The target was the antitoxin component of a toxin-antitoxin system from Cyanophyceae.

Target sequence: MANKKYQSIKEIAQRFDLDKTDVKHLFGISESTQFRYEKQNPILKDAVVDRLERFNRITKLALELFEDEVETKRWLSTPKTALSGETPLMALATDAGAKKVEAMLYRAEYGMFG

Starting nanobody, numbered sequentially along the chain: EVQLVESGGGLVQPGGSLRLSCAASGFSVSDAIISWVRQAPGKGLEWIGRIGKKGDAKYNPSLKSLVTISRDNSKNTLYLQMNSLRAEDTATYYCAKFDVERLVRDDGPGAHYWGQGTTVTVSS

The two are predicted to dock like this:
């Protein structure tokens, strides 16, 4: 928690092809703040760490389901009717969205049992 | 075309063991995630477990001590080993493969390819 630095956000942004607008949406870090953090690599505020941990938890579940990073990223980046046209990746910006995405992953794994 | 054919079902006594097979064609079992599922008479589907692309298995916690999922890549076949069978294990057993493309497209129910099933009867 207290030891997470901005480098962690940079790594996720690179992995999931997130631009500055996406990072602002998902983690609540303004573009100007992102610019400063690129140079300083500061310890992240608790609220940002909470969002990062949520993001990592859900994306890990998706990777475990698909066992393929390309397929996972395709699923996460494709708009879903269950999310009213939002992508699963962008839905992770809120607890409510993350809960919906988590439920979708559970249904995908066990969904023949509905 | 993707096909899954289950076999090895039959009549078995309580306390007995049975190994079911799932022969796959149209794809390599090492490139897919495949589940074992069962349906007891008059009941819904129950997930037993799955085997991942690397050959690792996940199980329904209520069945974990009774079942083992494995595969033989050279035969393109999966197996379900069942032990200490009870009357409540009487069911039709299916293997099912994720259709990843349909899942990505949000393409409704039936995002799996199914076999026809093999029936196991445990007589008390």
């Amino acid at each position: 928690m207290a030891n997470k630095k901005y480098q962690s956000i940079k790594e996720i942004a690179q992995r999931f092809d997130l631009d500055k607008t996406d990072v602002k949406h998902l983690f609540g870090i303004s573009e100007s703040t992102q610019f400063r953090y690129e140079k300083q690599n500061p310890i992240l505020k608790d609220a940002v760490v909470d969002r990062l941990e949520r993001f990592n938890r859900i994306t890990k579940l998706a990777l475990e389901l698909f066992e393929d990073e390309v397929e996972t990223k395709r699923w996460l980046s494709t708009p879903k009717t269950a999310l009213s046209g939002e992508t699963p990746l962008m839905a992770l910006a809120t607890d409510a969205g993350a809960k919906k995405v988590e439920a979708m992953l559970y249904r995908a794994e066990y969904g023949m049992f509905g | 075309e993707v096909q899954l054919v289950e076999s090895g079902g039959g009549l078995v006594q309580p306390g007995g063991s049975l190994r079911l097979s799932c022969a796959a064609s149209g794809f390599s079992v090492s490139d897919a995630i495949i589940s074992w599922v069962r349906q007891a008479p008059g009941k819904g589907l129950e997930w037993i477990g799955r085997i991942g692309k690397k050959g690792d298995a996940k199980y329904n916690p209520s069945l974990k001590s009774l079942v083992t999922i494995s595969r033989d890549n050279s035969k393109n076949t999966l197996y379900l080993q069942m032990n200490s069978l009870r009357a409540e294990d009487t069911a039709t057993y299916y293997c099912a493969k994720f259709d990843v493309e349909r899942l990505v497209r949000d393409d409704g129910p039936g995002a799996h390819y199914w076999g026809q099933g093999t029936t196991v009867t445990v007589s008390s």

All structures and changes in binding were predicted by computation, and none was measured experimentally.

The first design changed Val104 to Tyr and Arg105 to Gln in the binder's CDR3, and the essential result was a weaker predicted interaction. Val104 had rested against target Arg74 and Trp75, with its backbone hydrogen-bonded to Lys80. Tyrosine kept the packing and bonded to the backbone of target Glu71, but lost the Lys80 bond, while glutamine gave up a marginal contact with that same lysine. Neither change was kept.

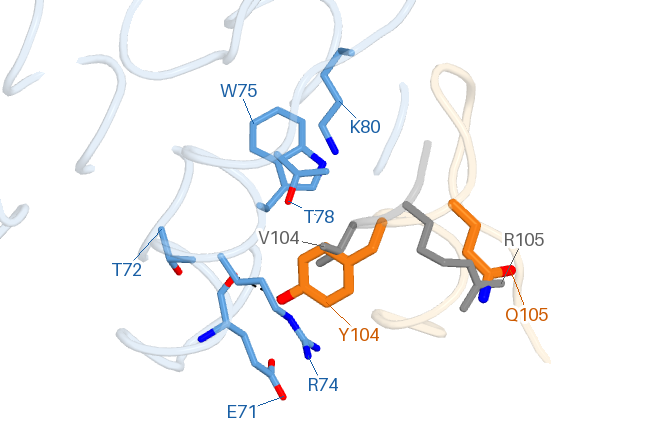
Binder Val104 to Tyr and Arg105 to Gln near target Glu71, Arg74, Trp75 and Lys80, with old side chains in gray, new ones in orange and target residues in blue. Only one of the repeated predictions is pictured each time, with dashes for its possible hydrogen bonds; the text counts only contacts that most of the models share.

With Lys53 changed to Leu in CDR2 and Val100 to Lys in CDR3, the target was predicted to be engaged less well than by the running best, still the starting design. Leucine could not retain the salt bridge to target Glu71 or the hydrogen bond to the Phe66 backbone. Binder Lys100 bonded to that backbone instead, but lost valine's packing against Glu71. Both changes thus withdrew contacts from this glutamate, which may explain the decline.

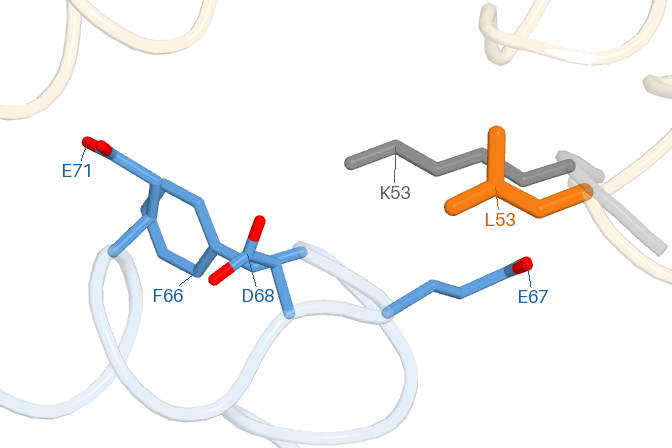
Binder Lys53 to Leu beside target Phe66, Glu67, Asp68 and Glu71.

Val104 to Tyr, made alone, looked like a step backward in the prediction. The ring lay against target Glu71, Arg74 and Trp75 and the backbone bond to Lys80 survived, but binder Val100 lost contact with Glu71. Tyrosine was therefore unfavorable even without Gln105, perhaps because its bulk disturbed neighboring packing.

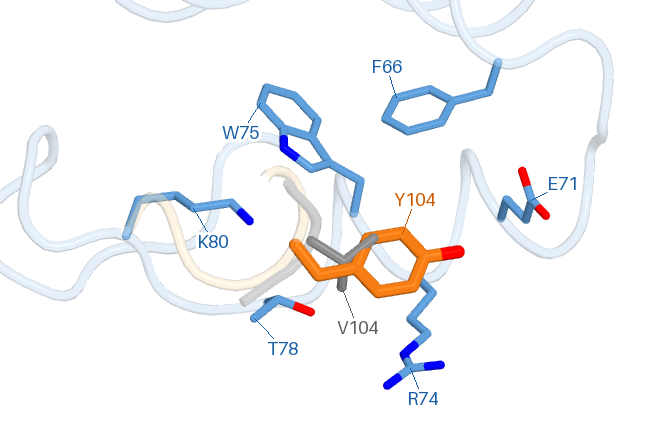
Binder Val104 to Tyr among target Glu71, Arg74, Trp75 and Lys80.

Glu101 to Thr in CDR3 was predicted to reduce affinity relative to the running best. The glutamate had formed a salt bridge with Arg74 on a target helix, whereas the short, neutral threonine found no lasting partner. Contacts also shifted elsewhere, with binder Lys53 exchanging target Glu71 for Asp68, but the missing charge pair was the simplest explanation.

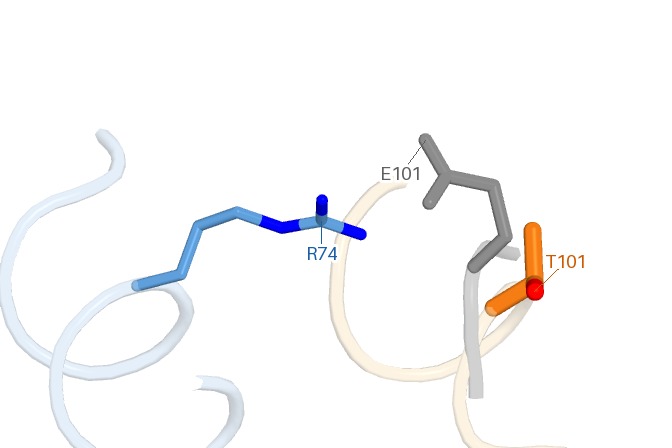
Binder Glu101 to Thr opposite target Arg74.

The main point about Arg50 to His in CDR2, combined with Val100 to Asn, was that it greatly weakened the predicted interaction. Arg50 had bonded to the backbone of target Glu64 and Leu65 and paired with Glu67 and Glu109, while Val100 had supplied a nonpolar surface for target Phe66. The variant could not be placed reliably on the target, so its contacts offered no way to apportion the loss.

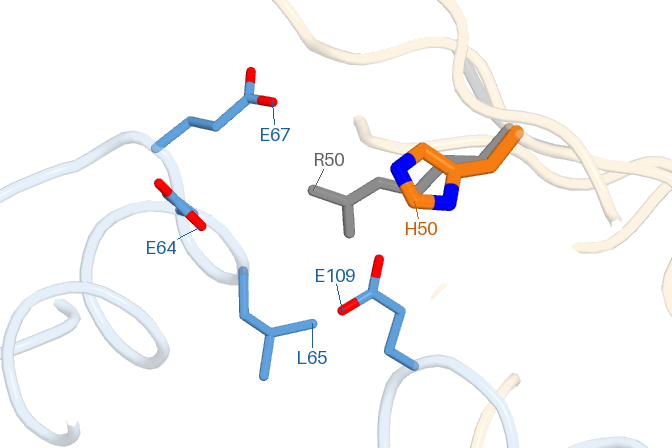
Binder Arg50 to His with target Glu64, Leu65, Glu67 and Glu109.

With Val104 changed to Phe and His112 to Leu in CDR3, modelled engagement was far poorer than for the running best. The valine had lain against target Arg74 and Trp75, and the histidine against Met112. No dependable arrangement emerged for the new complex. Difficulty fitting a ring at position 104 would agree with the tyrosine designs, although this pair did not isolate it.

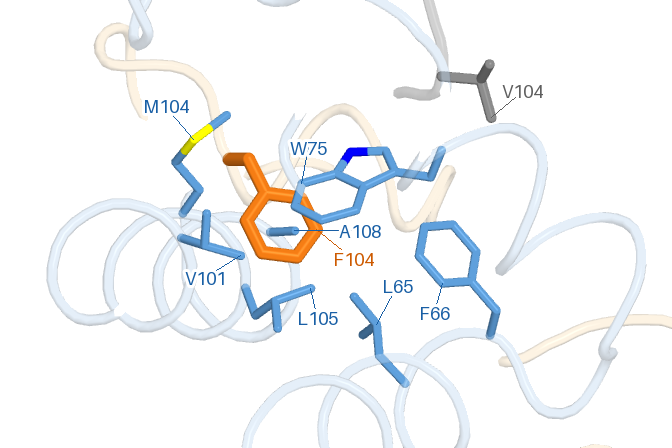
Binder Val104 to Phe, laid onto the earlier design's pose, with target Leu65, Phe66, Trp75 and Met104.

Ala96 to Ile, at the base of CDR3, appeared neutral in the prediction. Both side chains only grazed target Met112, so the added hydrophobic bulk apparently found little to cover. Alanine was retained.

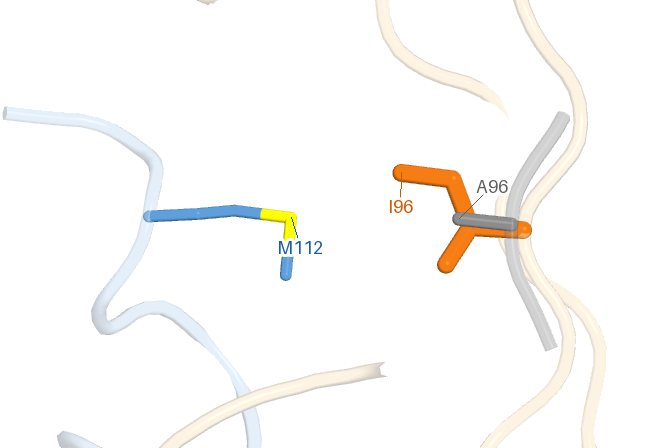
Binder Ala96 to Ile near target Met112.

Val104 to Ile, compared with the running best, was predicted to enhance affinity. Isoleucine preserved the packing on target Arg74 and Trp75 and the backbone bond to Lys80, and also reached Thr78. Elsewhere, binder Lys53 gained a salt bridge to target Asp68. A slightly larger side chain with valine's branching probably filled space that a ring fitted poorly. This design became the running best.

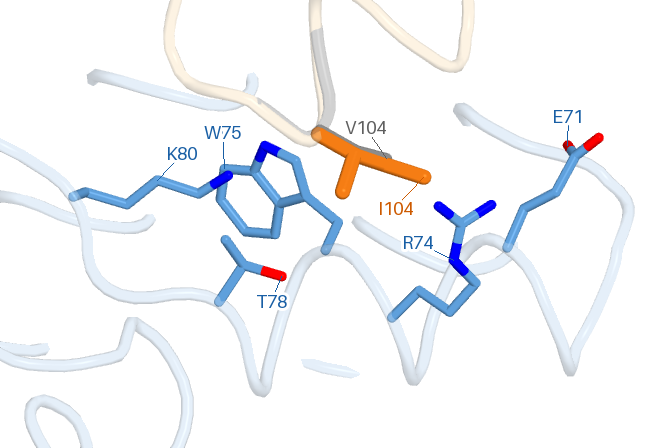
Binder Val104 to Ile among target Arg74, Trp75, Thr78 and Lys80.

For Asp56 to Ser in CDR2 together with Glu101 to Arg, the central result was a much weaker predicted interaction. Serine removed a negative charge from the vicinity of target Glu67, but arginine replaced the partner of target Arg74 with a like charge, and neither new residue held a contact. Given the earlier threonine result, the charge reversal was the likelier cause, though it was not tested alone.

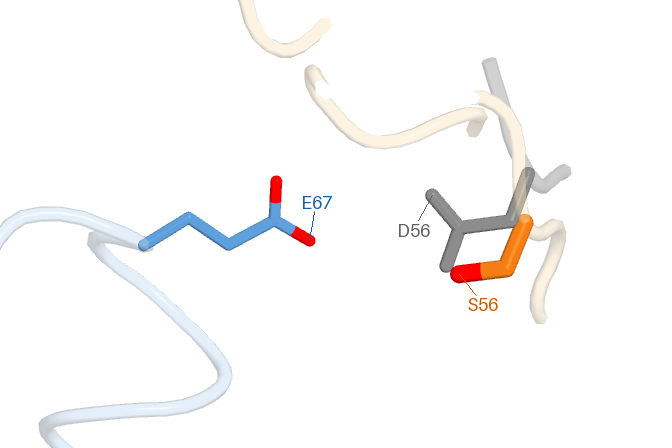
Binder Asp56 to Ser beside target Glu67.

With Gly110 changed to Ile in CDR3, the target was predicted to be engaged about as well as by the running best. Glycine had made no consistent contact, while isoleucine settled against Gly111 and Met112 in the target's C-terminal tail. The contacts did not explain why this brought no benefit, and the change was set aside.

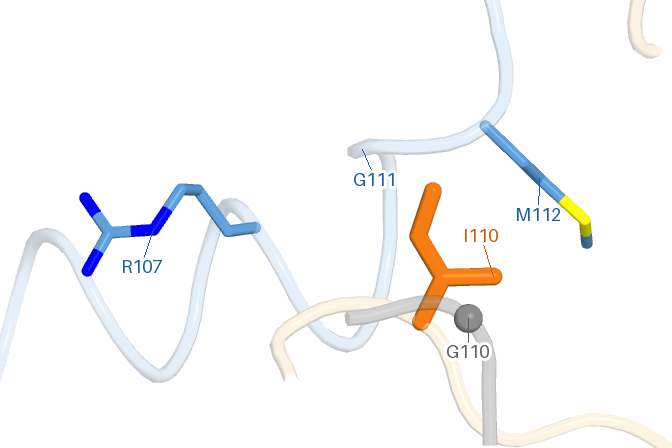
Binder Gly110 to Ile near target Arg107, Gly111 and Met112.

Binder His112 to Asn seemed to make little difference to computed binding. The smaller amide lost histidine's contact with target Met112, suggesting that this contact contributed little.

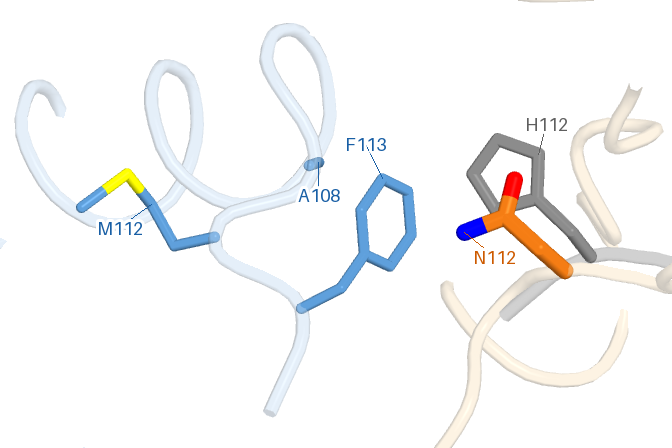
Binder His112 to Asn near target Ala108, Met112 and Phe113.

Binder His112 to Met was predicted to preserve the affinity of the running best. The methionine lay against target Met112, as histidine had. The position thus tolerated both a polar and a nonpolar replacement, and neither was carried forward.

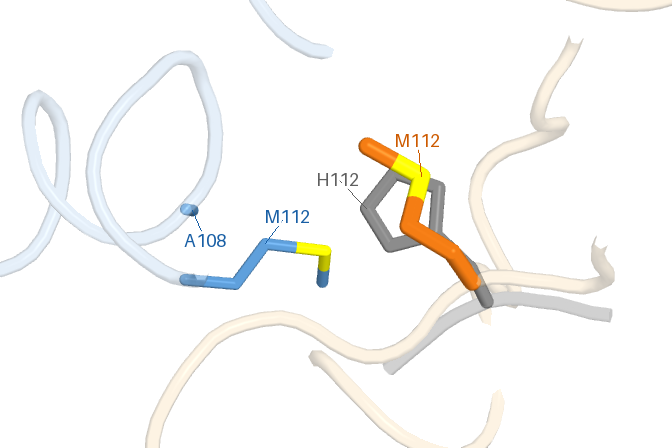
Binder His112 to Met with target Ala108 and Met112.

Ile33 to Met in CDR1 essentially left the predicted interaction alone. Packing moved from target Phe66 and Glu67 to Leu65, while binder Arg50 and Trp114 added contacts with target Glu109 and Phe113, respectively. The exchange was apparently even, and Ile33 stayed.

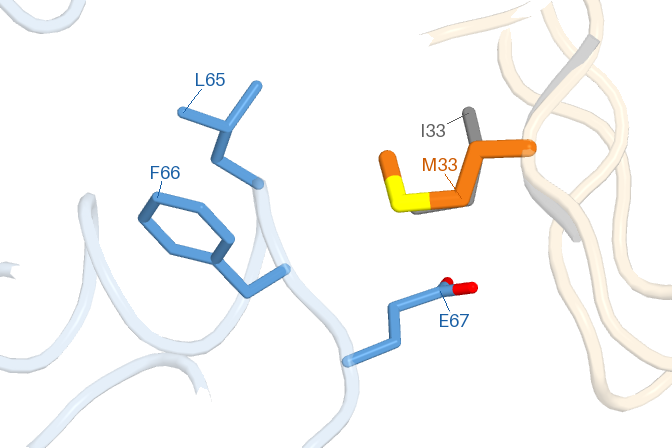
Binder Ile33 to Met beside target Leu65, Phe66 and Glu67.

With Arg50 changed to His and Ile104 to Glu, predicted engagement fell far below that of the running best. Histidine scarcely reached target Glu109 and lost arginine's salt bridges and backbone bond. Glu104 paired with target Lys80 and made a backbone bond to Ala82, but abandoned Arg74, Trp75 and Thr78. The new polar contacts evidently did not make up for these losses, although either change could have dominated.

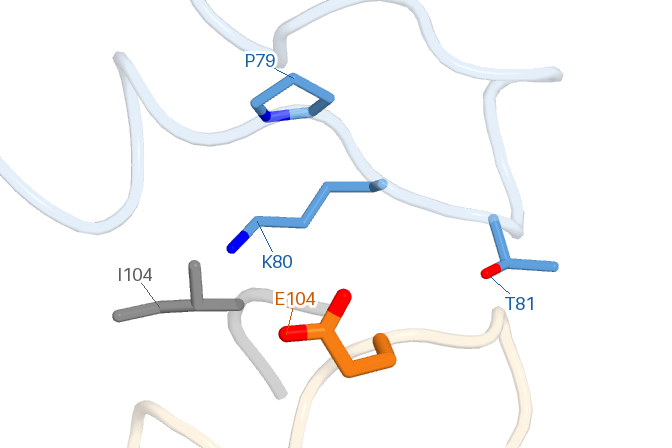
Binder Ile104 to Glu, with the old binder laid onto the new pose, near target Pro79, Lys80 and Thr81.

Arg50 to Met looked like an even trade in the prediction and was not adopted. Methionine gave up the salt bridges to target Glu67 and Glu109 and the bond to Glu64, but packed against Glu109. Binder Trp47 gained a bond to that residue's backbone, and binder His112 and Trp114 met target Phe113. Positive charge at position 50 was therefore dispensable, and a long, flexible side chain may have mattered more.

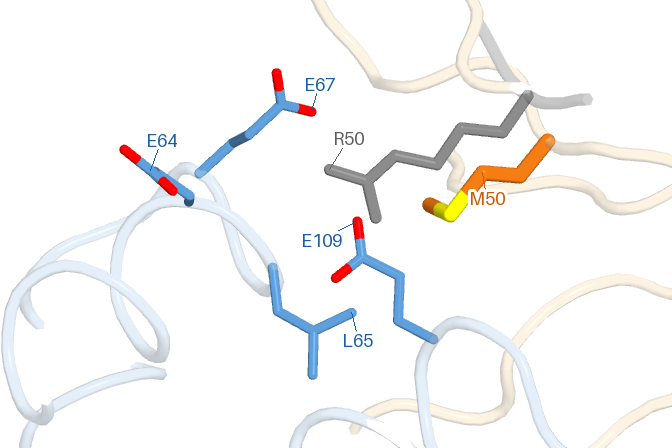
Binder Arg50 to Met with target Glu64, Leu65, Glu67 and Glu109.

Asp106 to Gly in CDR3 was predicted to raise affinity over the running best. In that design the aspartate only brushed target Lys80, whereas glycine formed a backbone hydrogen bond with it. Glycine's conformational freedom plausibly let the loop sit more favorably, even though binder Lys58 lost its salt bridge to target Glu109. Gly106 was carried forward with Ile104.

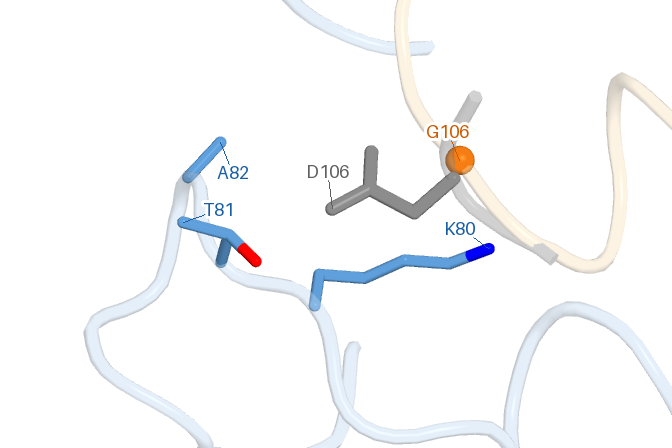
Binder Asp106 to Gly beside target Lys80, Thr81 and Ala82.

The key result for Asp56 to Asn with Arg105 to Gln was a stronger predicted interaction. Asp56 had lacked a stable partner, but asparagine lay against target Glu67 and hydrogen-bonded to it, and the backbone of binder Lys54 bonded there too. A neutral amide can approach a carboxylate without repulsion, which may account for the gain. Gln105 only skimmed target Arg74, Thr78 and Lys80, much as arginine had skimmed Lys80, but its share could not be separated. Both changes entered the running best.

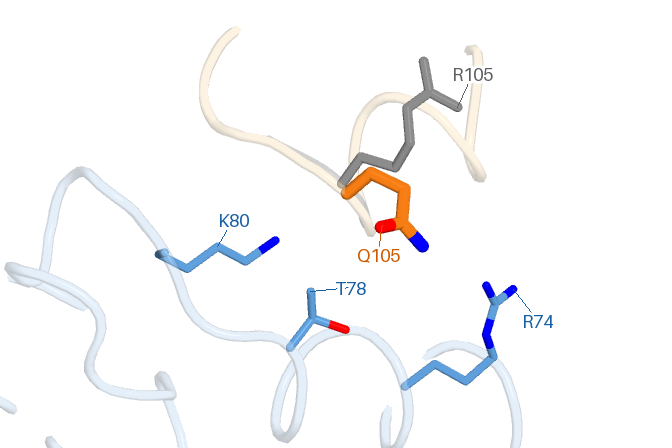
Binder Arg105 to Gln near target Arg74, Thr78 and Lys80.

With Pro109 changed to Asp in CDR3, the target was expected to be held less well than by the running best. Proline had nestled against target Gly111, Phe113 and Gly114, and aspartate exchanged this packing for a salt bridge to Arg107. Binder Lys54 also lost its bond to target Glu67. The tail seemed better served by proline's rigid, nonpolar ring.

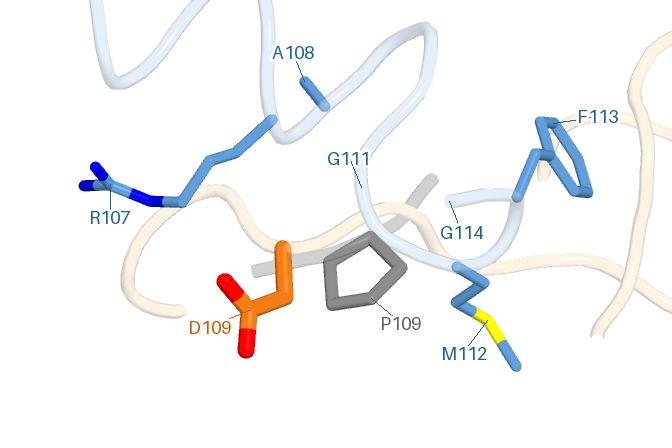
Binder Pro109 to Asp among target Arg107, Gly111, Phe113 and Gly114.

Val100 to Trp looked like a large step backward in the prediction. Tryptophan touched target Phe66 and Glu71, as valine had, but the surrounding contacts rearranged. Although some were gained, binder Lys53 lost its salt bridge to target Glu71 and its packing on Asp68. The large indole may have crowded this site, but the contacts did not fully explain the size of the loss.

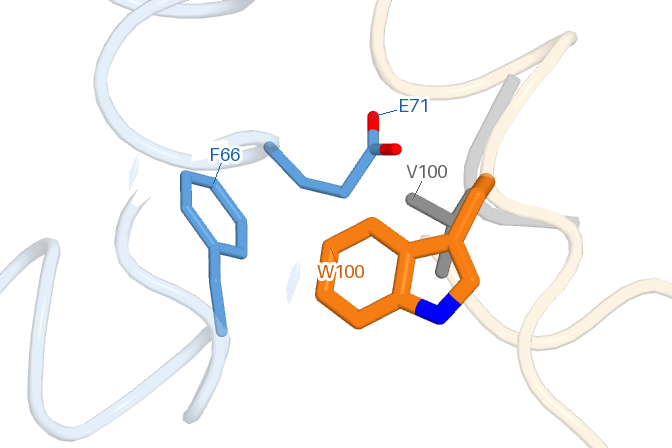
Binder Val100 to Trp against target Phe66 and Glu71.

The best design overall combined Asp56 to Asn, Val104 to Ile, Arg105 to Gln and Asp106 to Gly. Its interface was modelled with confidence, and its predicted binding was far better than that of the starting nanobody.

Final sequence: EVQLVESGGGLVQPGGSLRLSCAASGFSVSDAIISWVRQAPGKGLEWIGRIGKKGNAKYNPSLKSLVTISRDNSKNTLYLQMNSLRAEDTATYYCAKFDVERLIQGDGPGAHYWGQGTTVTVSS

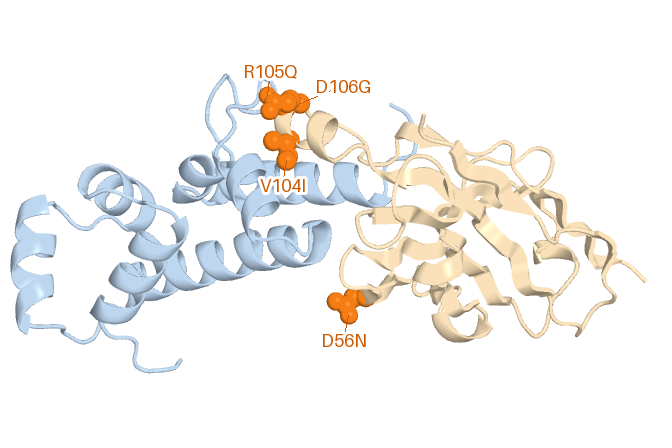
The whole final complex, with the target in pale blue, the binder in pale orange and side chains that differ from the start as orange spheres.

Against this target, the predictions favored a CDR3 with modestly sized, branched aliphatic side chains: valine at 100 against target Phe66 and Glu71, and isoleucine at 104 against Arg74 and Trp75. They also favored glutamate at 101 opposite target Arg74, glycine at 106 for backbone bonding to Lys80, and proline at 109 against the tail. In CDR2, the preferred design met the target's acidic Glu67, Asp68 and Glu71 with lysine at 53 and a neutral amide at 56, although both positions were changed only in pairs. Binder position 50 accepted a long side chain, either arginine or methionine. Framework Val37, Leu45, Trp47 and Trp114 covered target Tyr110, Met112 and Phe113 but were never varied, while the single changes at binder positions 33, 96, 110 and 112 made little difference.

The predictions disfavored aromatic bulk at binder positions 100 and 104, loss of the acid at 101, and aspartate at 109. Histidine at 50, leucine at 53, lysine or asparagine at 100 and glutamate at 104 appeared only in paired changes that fared worse, so the case for avoiding them was less certain.